# Designing a minibinder against ABC transporter A family member 2

The surface this binder covers is a set of largely hydrophobic β-strands, bordered by helices and charged loops. It belongs to ABC transporter A family member 2 from Pentapetalae, and the sequence used may be just one domain of that protein.

Target sequence: MFAFDILWDALSGQEHLHLFASVKGLPPASITSIAEKSLAEVRLTEAAKMRAGSYSGGMKRRLRVAIALIGDPKLVILDEPTTGMDPITRRHVWDIINNAKKGRVIVLTTHSMEEADILSDRIGIMA

Starting binder: EEALRALVAEFEEKFPGWEFSIFFDETSSDSPEERRRKLRKILEFVEEVLEEIEDDDDDERNLIIVVVVQ

Modelled complex:
Amino acid sequence: MFAFDILWDALSGQEHLHLFASVKGLPPASITSIAEKSLAEVRLTEAAKMRAGSYSGGMKRRLRVAIALIGDPKLVILDEPTTGMDPITRRHVWDIINNAKKGRVIVLTTHSMEEADILSDRIGIMA
Amino acid sequence: EEALRALVAEFEEKFPGWEFSIFFDETSSDSPEERRRKLRKILEFVEEVLEEIEDDDDDERNLIIVVVVQ
């Protein structure tokens, strides 16, 4: 799945995950349960029906991670997933990413060597 | 967008059966050409890392690769 970090302010988190699960061609009978599980993994269950336009910056970032994980992709690439976040919110997203690596390869880009040191199993440098 | 899909398709031939999910930061000022070059460098590094892991005793793929942009 290929997308920019674009969220639709009028859609809820649950509606986003239904949309992206449909785009990935997941079985219609499974989409609701998959969306609920994905929201729980990024700690958005209680906000599932809230419009994304009402989400905090940290909630929006967590929703984006859930969208990226839909369909159990083997390789996930996230471009600067925590840039501009406060330290507490960044740590929450780091925890989510670290847990999401189970069974897959997650690649993220960053300008922060600290983030790289904390998260990586492998580090690359790009000029 | 079509150029980016073609690049991903080239990489997918090397890792058949892998599904990819790629998200770019919408607030970036990168041109489409810059994004393609960035993605190519990322994928080349990923390929190198994955080939190294296949030669190791550890077959697990619970892996985070971080690319530091300078």

The 70-residue binder pairs two strands of its own with those of the target and lays its second helix across them. Every structure and outcome here is a computed prediction, with nothing measured. Each design adds replacements to the incumbent, the best design so far, and is compared with it.

## E19N

What happens when Glu19, just before the binder's first strand, becomes asparagine?

The design is level with the incumbent by the score and is not kept. A salt bridge to target Lys24 gives way to hydrogen bonds with the backbone of target Gly71 and Lys74, while the main-chain pairing holds. One polar contact appears to stand in for another.

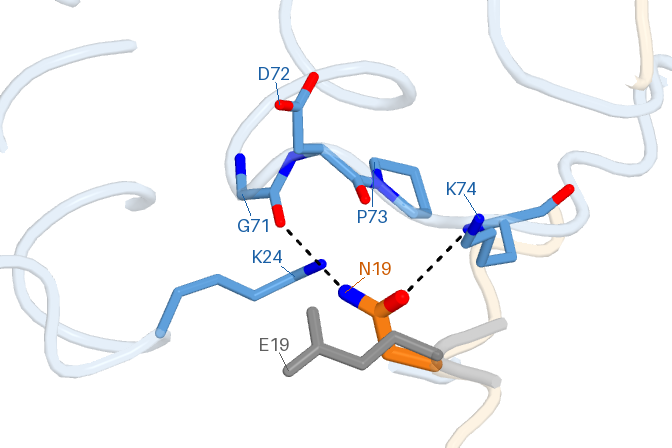
E19N beside target Lys24, Gly71, Pro73 and Lys74, with the old side chain gray, the new one orange and target residues blue. Each close-up shows one of several predicted models, with close polar atoms joined by dashes; the discussion ignores those that don't recur across predictions.

## L63R and I65V

How does the binder's second strand take arginine at 63 and valine at 65?

This pair is inferior by the score and is dropped. Both positions keep their backbone hydrogen bonds, but Arg63 lacks the leucine's packing against target Val105 and Asp121, and Val65 no longer reaches target Val105 or Val107. Lost hydrophobic cover is a likely cause, though the two effects cannot be separated.

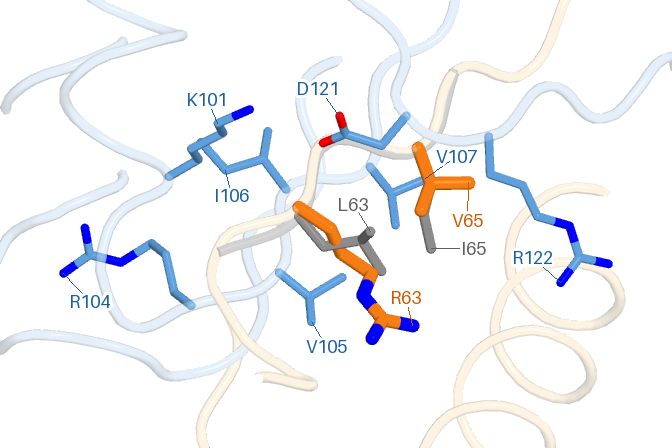
L63R and I65V near target Val105, Val107, Asp121 and Arg122.

## F23L and V68I

What comes of leucine at 23 in the binder's first strand and isoleucine at 68 in its second?

The result is superior by the score and becomes the incumbent. Where Phe23 rested on target Ala68, Leu23 meets target Phe4, Arg64 and Leu78. Ile68 stays on target Met113 and trades Ile125 for Ala116 and Ile123. These aliphatic side chains may fit their surroundings more closely, but neither can be credited alone.

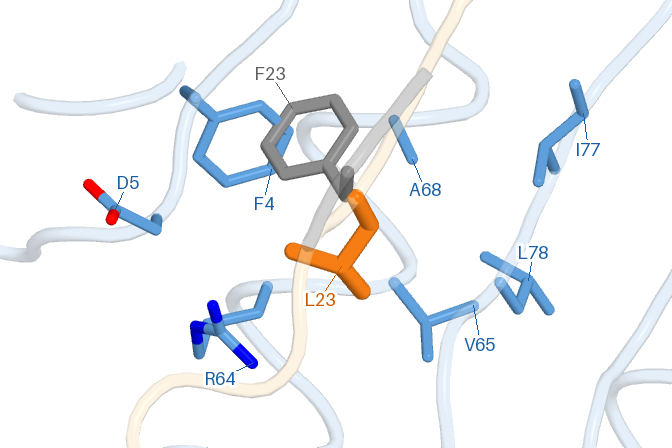
F23L among target Phe4, Arg64, Ala68 and Leu78.

## D25N and L63F

How does the binder fare with asparagine at loop position 25 and phenylalanine at strand position 63?

By the score it is inferior, so the incumbent stays. Asn25 remains hydrogen-bonded to target Asp79 and adds a bond to the backbone of Glu80, but stops packing on Asp79. Phe63 still touches target Val105 and Asp121, yet loses the backbone bond to Arg104. The ring may disturb the strand pairing, although Asn25 could also be responsible.

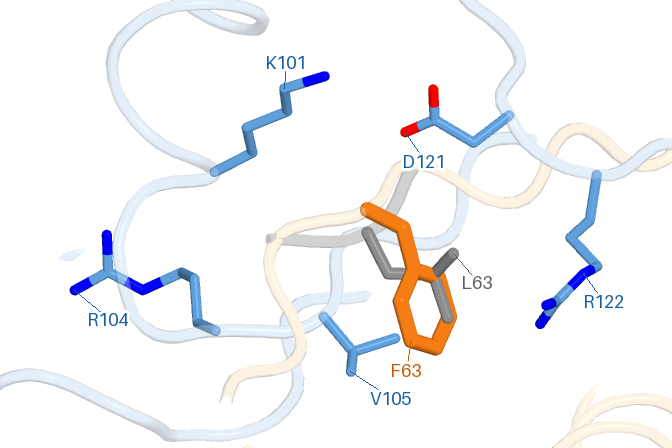
L63F beside target Arg104, Val105 and Asp121.

## K38Y

What does tyrosine do in place of Lys38 on the binder's second helix?

It makes a design that is inferior by the score and is set aside. Lysine forms a salt bridge with target Asp79 and lies against Met126. Tyrosine touches both and hydrogen-bonds to Asp79, but carries no charge. This suggests that the target's carboxylate prefers a positive partner, though contacts near the target's N-terminus also shift.

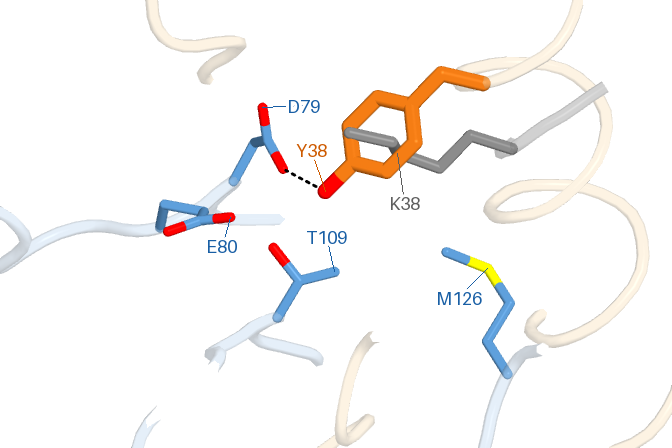
K38Y next to target Asp79, Glu80 and Met126.

## F20V

What follows when Phe20, in the binder's first strand, becomes valine?

This design is superior by the score and takes over as incumbent. Valine keeps the contact with target Leu75, gives up packing on Met1, and moves its backbone bond from target Phe2 to Met1. Binder Glu19 also regains its salt bridge to target Lys24. The contacts give no clear explanation, but a compact β-branched residue may suit this strand.

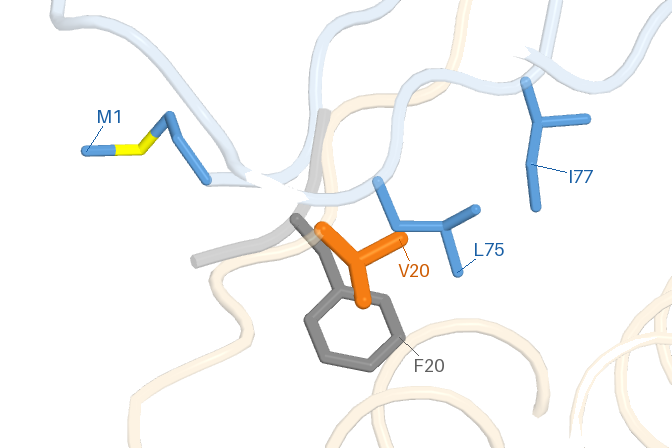
F20V with target Met1, Leu75 and Ile77.

## F24Q and E26R

How do glutamine at 24 and arginine at 26 affect the loop after the binder's first strand?

Together they are inferior by the score, and neither is kept. Gln24 still touches target Phe4 but loses the ring's contact with Asp79. Glu26 has a salt bridge to target Arg61 and packs on Arg64, whereas Arg26 finds no lasting partner. Repulsion from those arginines is plausible, and the missing ring may matter too.

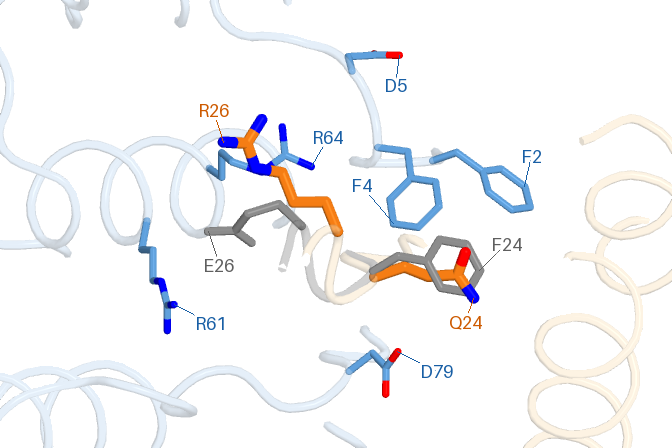
F24Q and E26R near target Phe4, Arg61, Arg64 and Asp79.

## W18F and S21D

What is the effect of phenylalanine at binder loop position 18 and aspartate at strand position 21?

The design is far inferior by the score and is discarded. Phe18 keeps target Lys74 but loses Val105. Ser21 hydrogen-bonds to the backbone of target Ala68; Asp21 bonds to that of Met1 instead and forms a salt bridge with target Lys24, while binder Glu19 loses its own. A carboxylate may be costly in this largely nonpolar spot, but the smaller ring could share the blame.

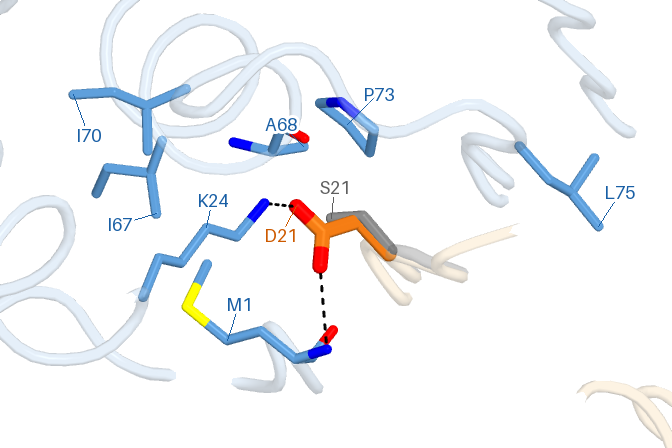
S21D among target Met1, Lys24, Ala68 and Pro73.

## N62S

What changes with serine for Asn62, at the start of the binder's second strand?

The score is essentially unchanged, and the incumbent remains. Serine keeps the hydrogen bond to the backbone of target Gly103, adds one to that of Lys101, and packs on Lys101 rather than Lys102. Either small polar residue seems adequate here.

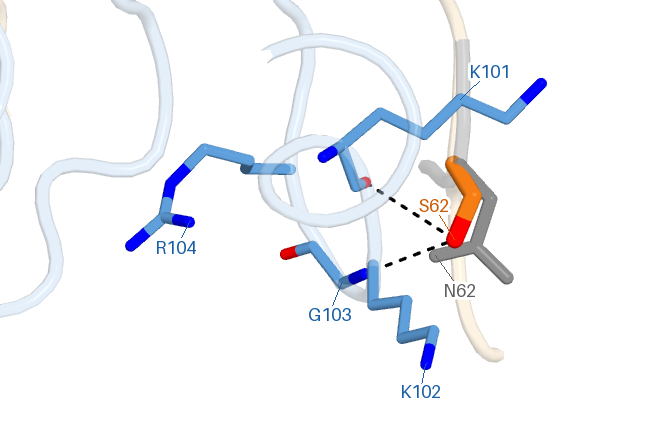
N62S beside target Lys101, Lys102 and Gly103.

## V67L and V69Q

How do leucine at 67 and glutamine at 69 perform at the far end of that binder strand?

They prove superior by the score and are both carried forward. Leu67 keeps the valine's contact with target Met126 and also reaches Val107 and Gly124. Gln69 loses a backbone bond to target His111 but gains hydrogen bonds to Glu80 and Thr109. Fuller packing and a polar group facing polar partners could each contribute.

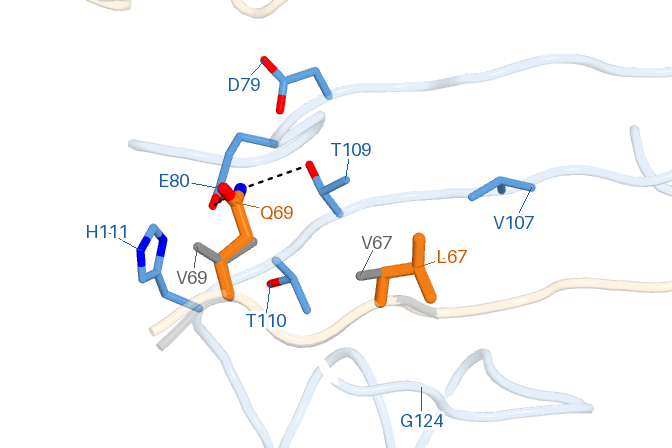
V67L and V69Q with target Glu80, Val107, Thr109, His111 and Gly124.

## L63R and I64K

What happens with arginine at 63 and lysine at 64, neighbors in the binder's second strand?

The outcome is far inferior by the score, leaving the incumbent in place. Arg63 only grazes the target, without the leucine's backbone bonds to target Arg104 and Ile106. Lys64 gains a hydrogen bond to target Asn98, but loses Ile97 and the backbone bond to Arg122, and puts its charge near Lys101. The two charges together appear to loosen the strand.

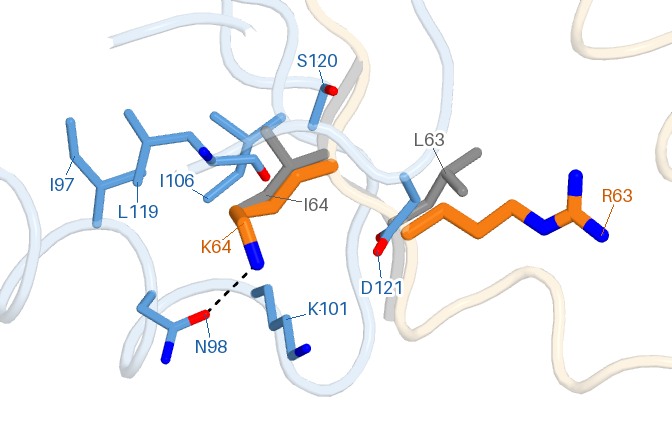
I64K and L63R near target Ile97, Asn98, Lys101, Ile106 and Asp121.

## R61P and I65V

Where does the binder stand with proline at loop position 61 and valine at strand position 65?

It roughly ties by the score and is not adopted. Pro61 retains the backbone bond to target Arg104, adds one to Gly103, and packs on both and on Lys74. Val65 keeps target Val107 and exchanges Val105 for Arg122. Valine's tolerance here points to Arg63 as the earlier problem in L63R with I65V, unless proline is masking a loss.

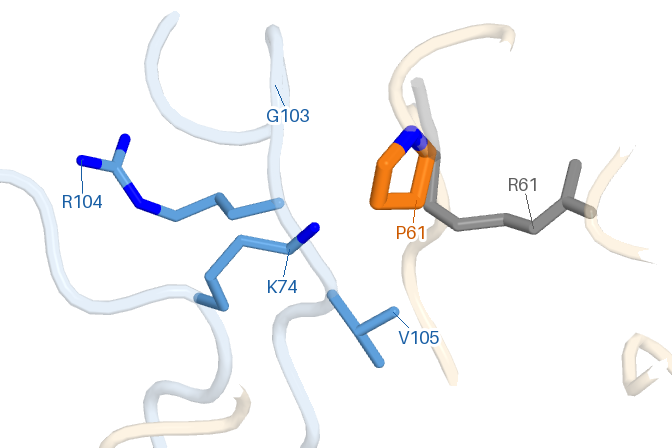
R61P beside target Lys74, Gly103 and Arg104.

## K41E

What does reversing the charge of Lys41 on the binder's second helix do?

By the score it makes no real difference, so lysine stays. Both side chains lie on target Met126 and hydrogen-bond to the backbone of Ala127. With no salt bridge involved, the sign of the charge seems unimportant.

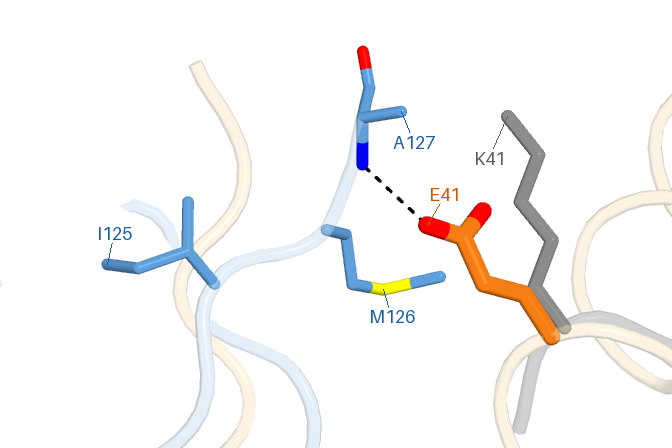
K41E next to target Met126 and Ala127.

## K41E and V46A

What if that reversal is joined by alanine at 46, further along the binder helix?

This design is about equal to the incumbent by the score and does not replace it. Glu41 again keeps its contacts, while Ala46 scarcely reaches target Leu75, on which valine packs. Since K41E alone is neutral, that packing appears dispensable.

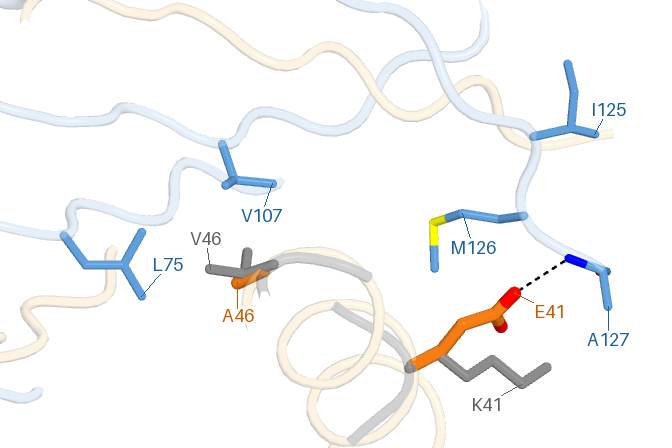
K41E and V46A with target Leu75, Met126 and Ala127.

## F24N

How does asparagine serve in place of the binder's loop residue Phe24?

The replacement is inferior by the score and is left behind. Phenylalanine packs against target Phe4 and Asp79, whereas asparagine only brushes its neighbors. Both polar residues tried here occur in inferior designs, which suggests that the ring's broad nonpolar surface is useful.

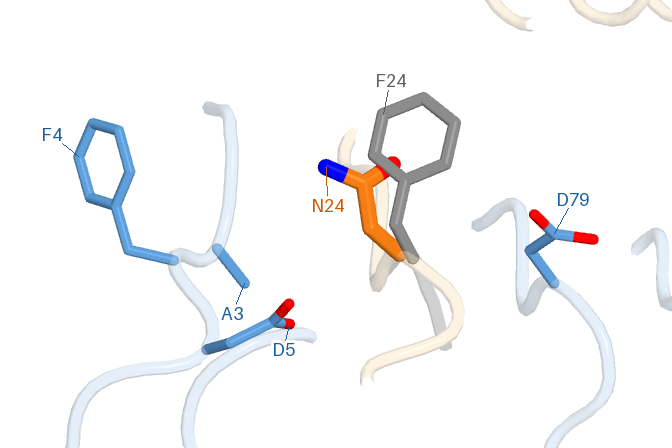
F24N near target Ala3, Phe4, Asp5 and Asp79.

## I22V and E26P

What results from valine at binder strand position 22 and proline at loop position 26?

The score stays about where it was, and so does the incumbent. Val22 keeps target Ile77 and adds packing on Phe2 and backbone bonds to Met1 and Ala3. Pro26 gives up the salt bridge to target Arg61 but packs on Asp5 and Arg64. That bridge is either minor or offset by the new contacts.

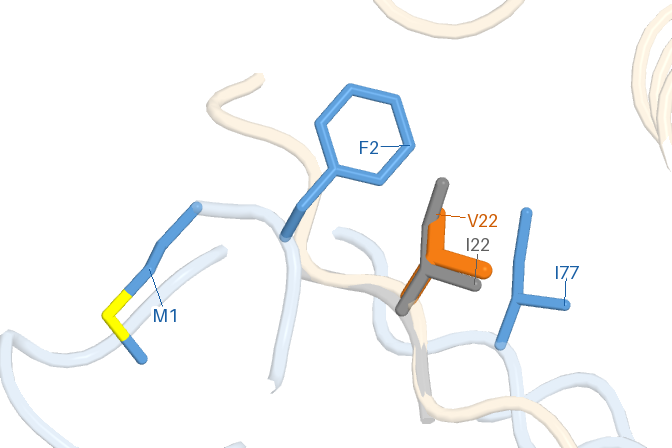
I22V beside target Met1, Phe2 and Ile77.

## What this target wants from a binder

The best design carries F20V, F23L, V67L, V68I and V69Q. It is far superior to the start by the score, and its interface is predicted with confidence.

Final binder: EEALRALVAEFEEKFPGWEVSILFDETSSDSPEERRRKLRKILEFVEEVLEEIEDDDDDERNLIIVLIQQ

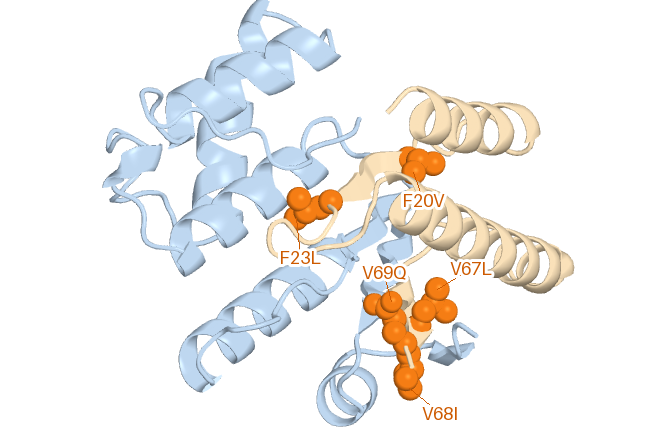
The final complex, with the target pale blue, the binder pale orange and side chains that differ from the start as orange spheres.

The predictions favor two well-paired strands: binder residues 19 to 25 along target Lys74 to Asp79, and binder residues 61 to 69 between target Arg104 to Thr110 and Asp121 to Met126. Aliphatic side chains are preferred at binder positions 20, 23, 63, 64, 67 and 68, though only Val20 is supported by a replacement made alone.

Around these strands, the models favor an aromatic binder residue at 24 against target Phe4 and a positive one at 38 facing target Asp79. With less certainty, they favor binder Trp18, Ser21 and a polar Gln69 that reaches target Glu80 and Thr109. Binder positions 19, 22, 41, 46, 61, 62 and 65 tolerate some variation without evident gain.

On the predicted evidence, avoid a polar residue at binder position 24 and loss of the charge at 38. Positive charges at 26, 63 or 64, a ring at 63 and aspartate at 21 are also suspect, although each was tried only alongside another replacement.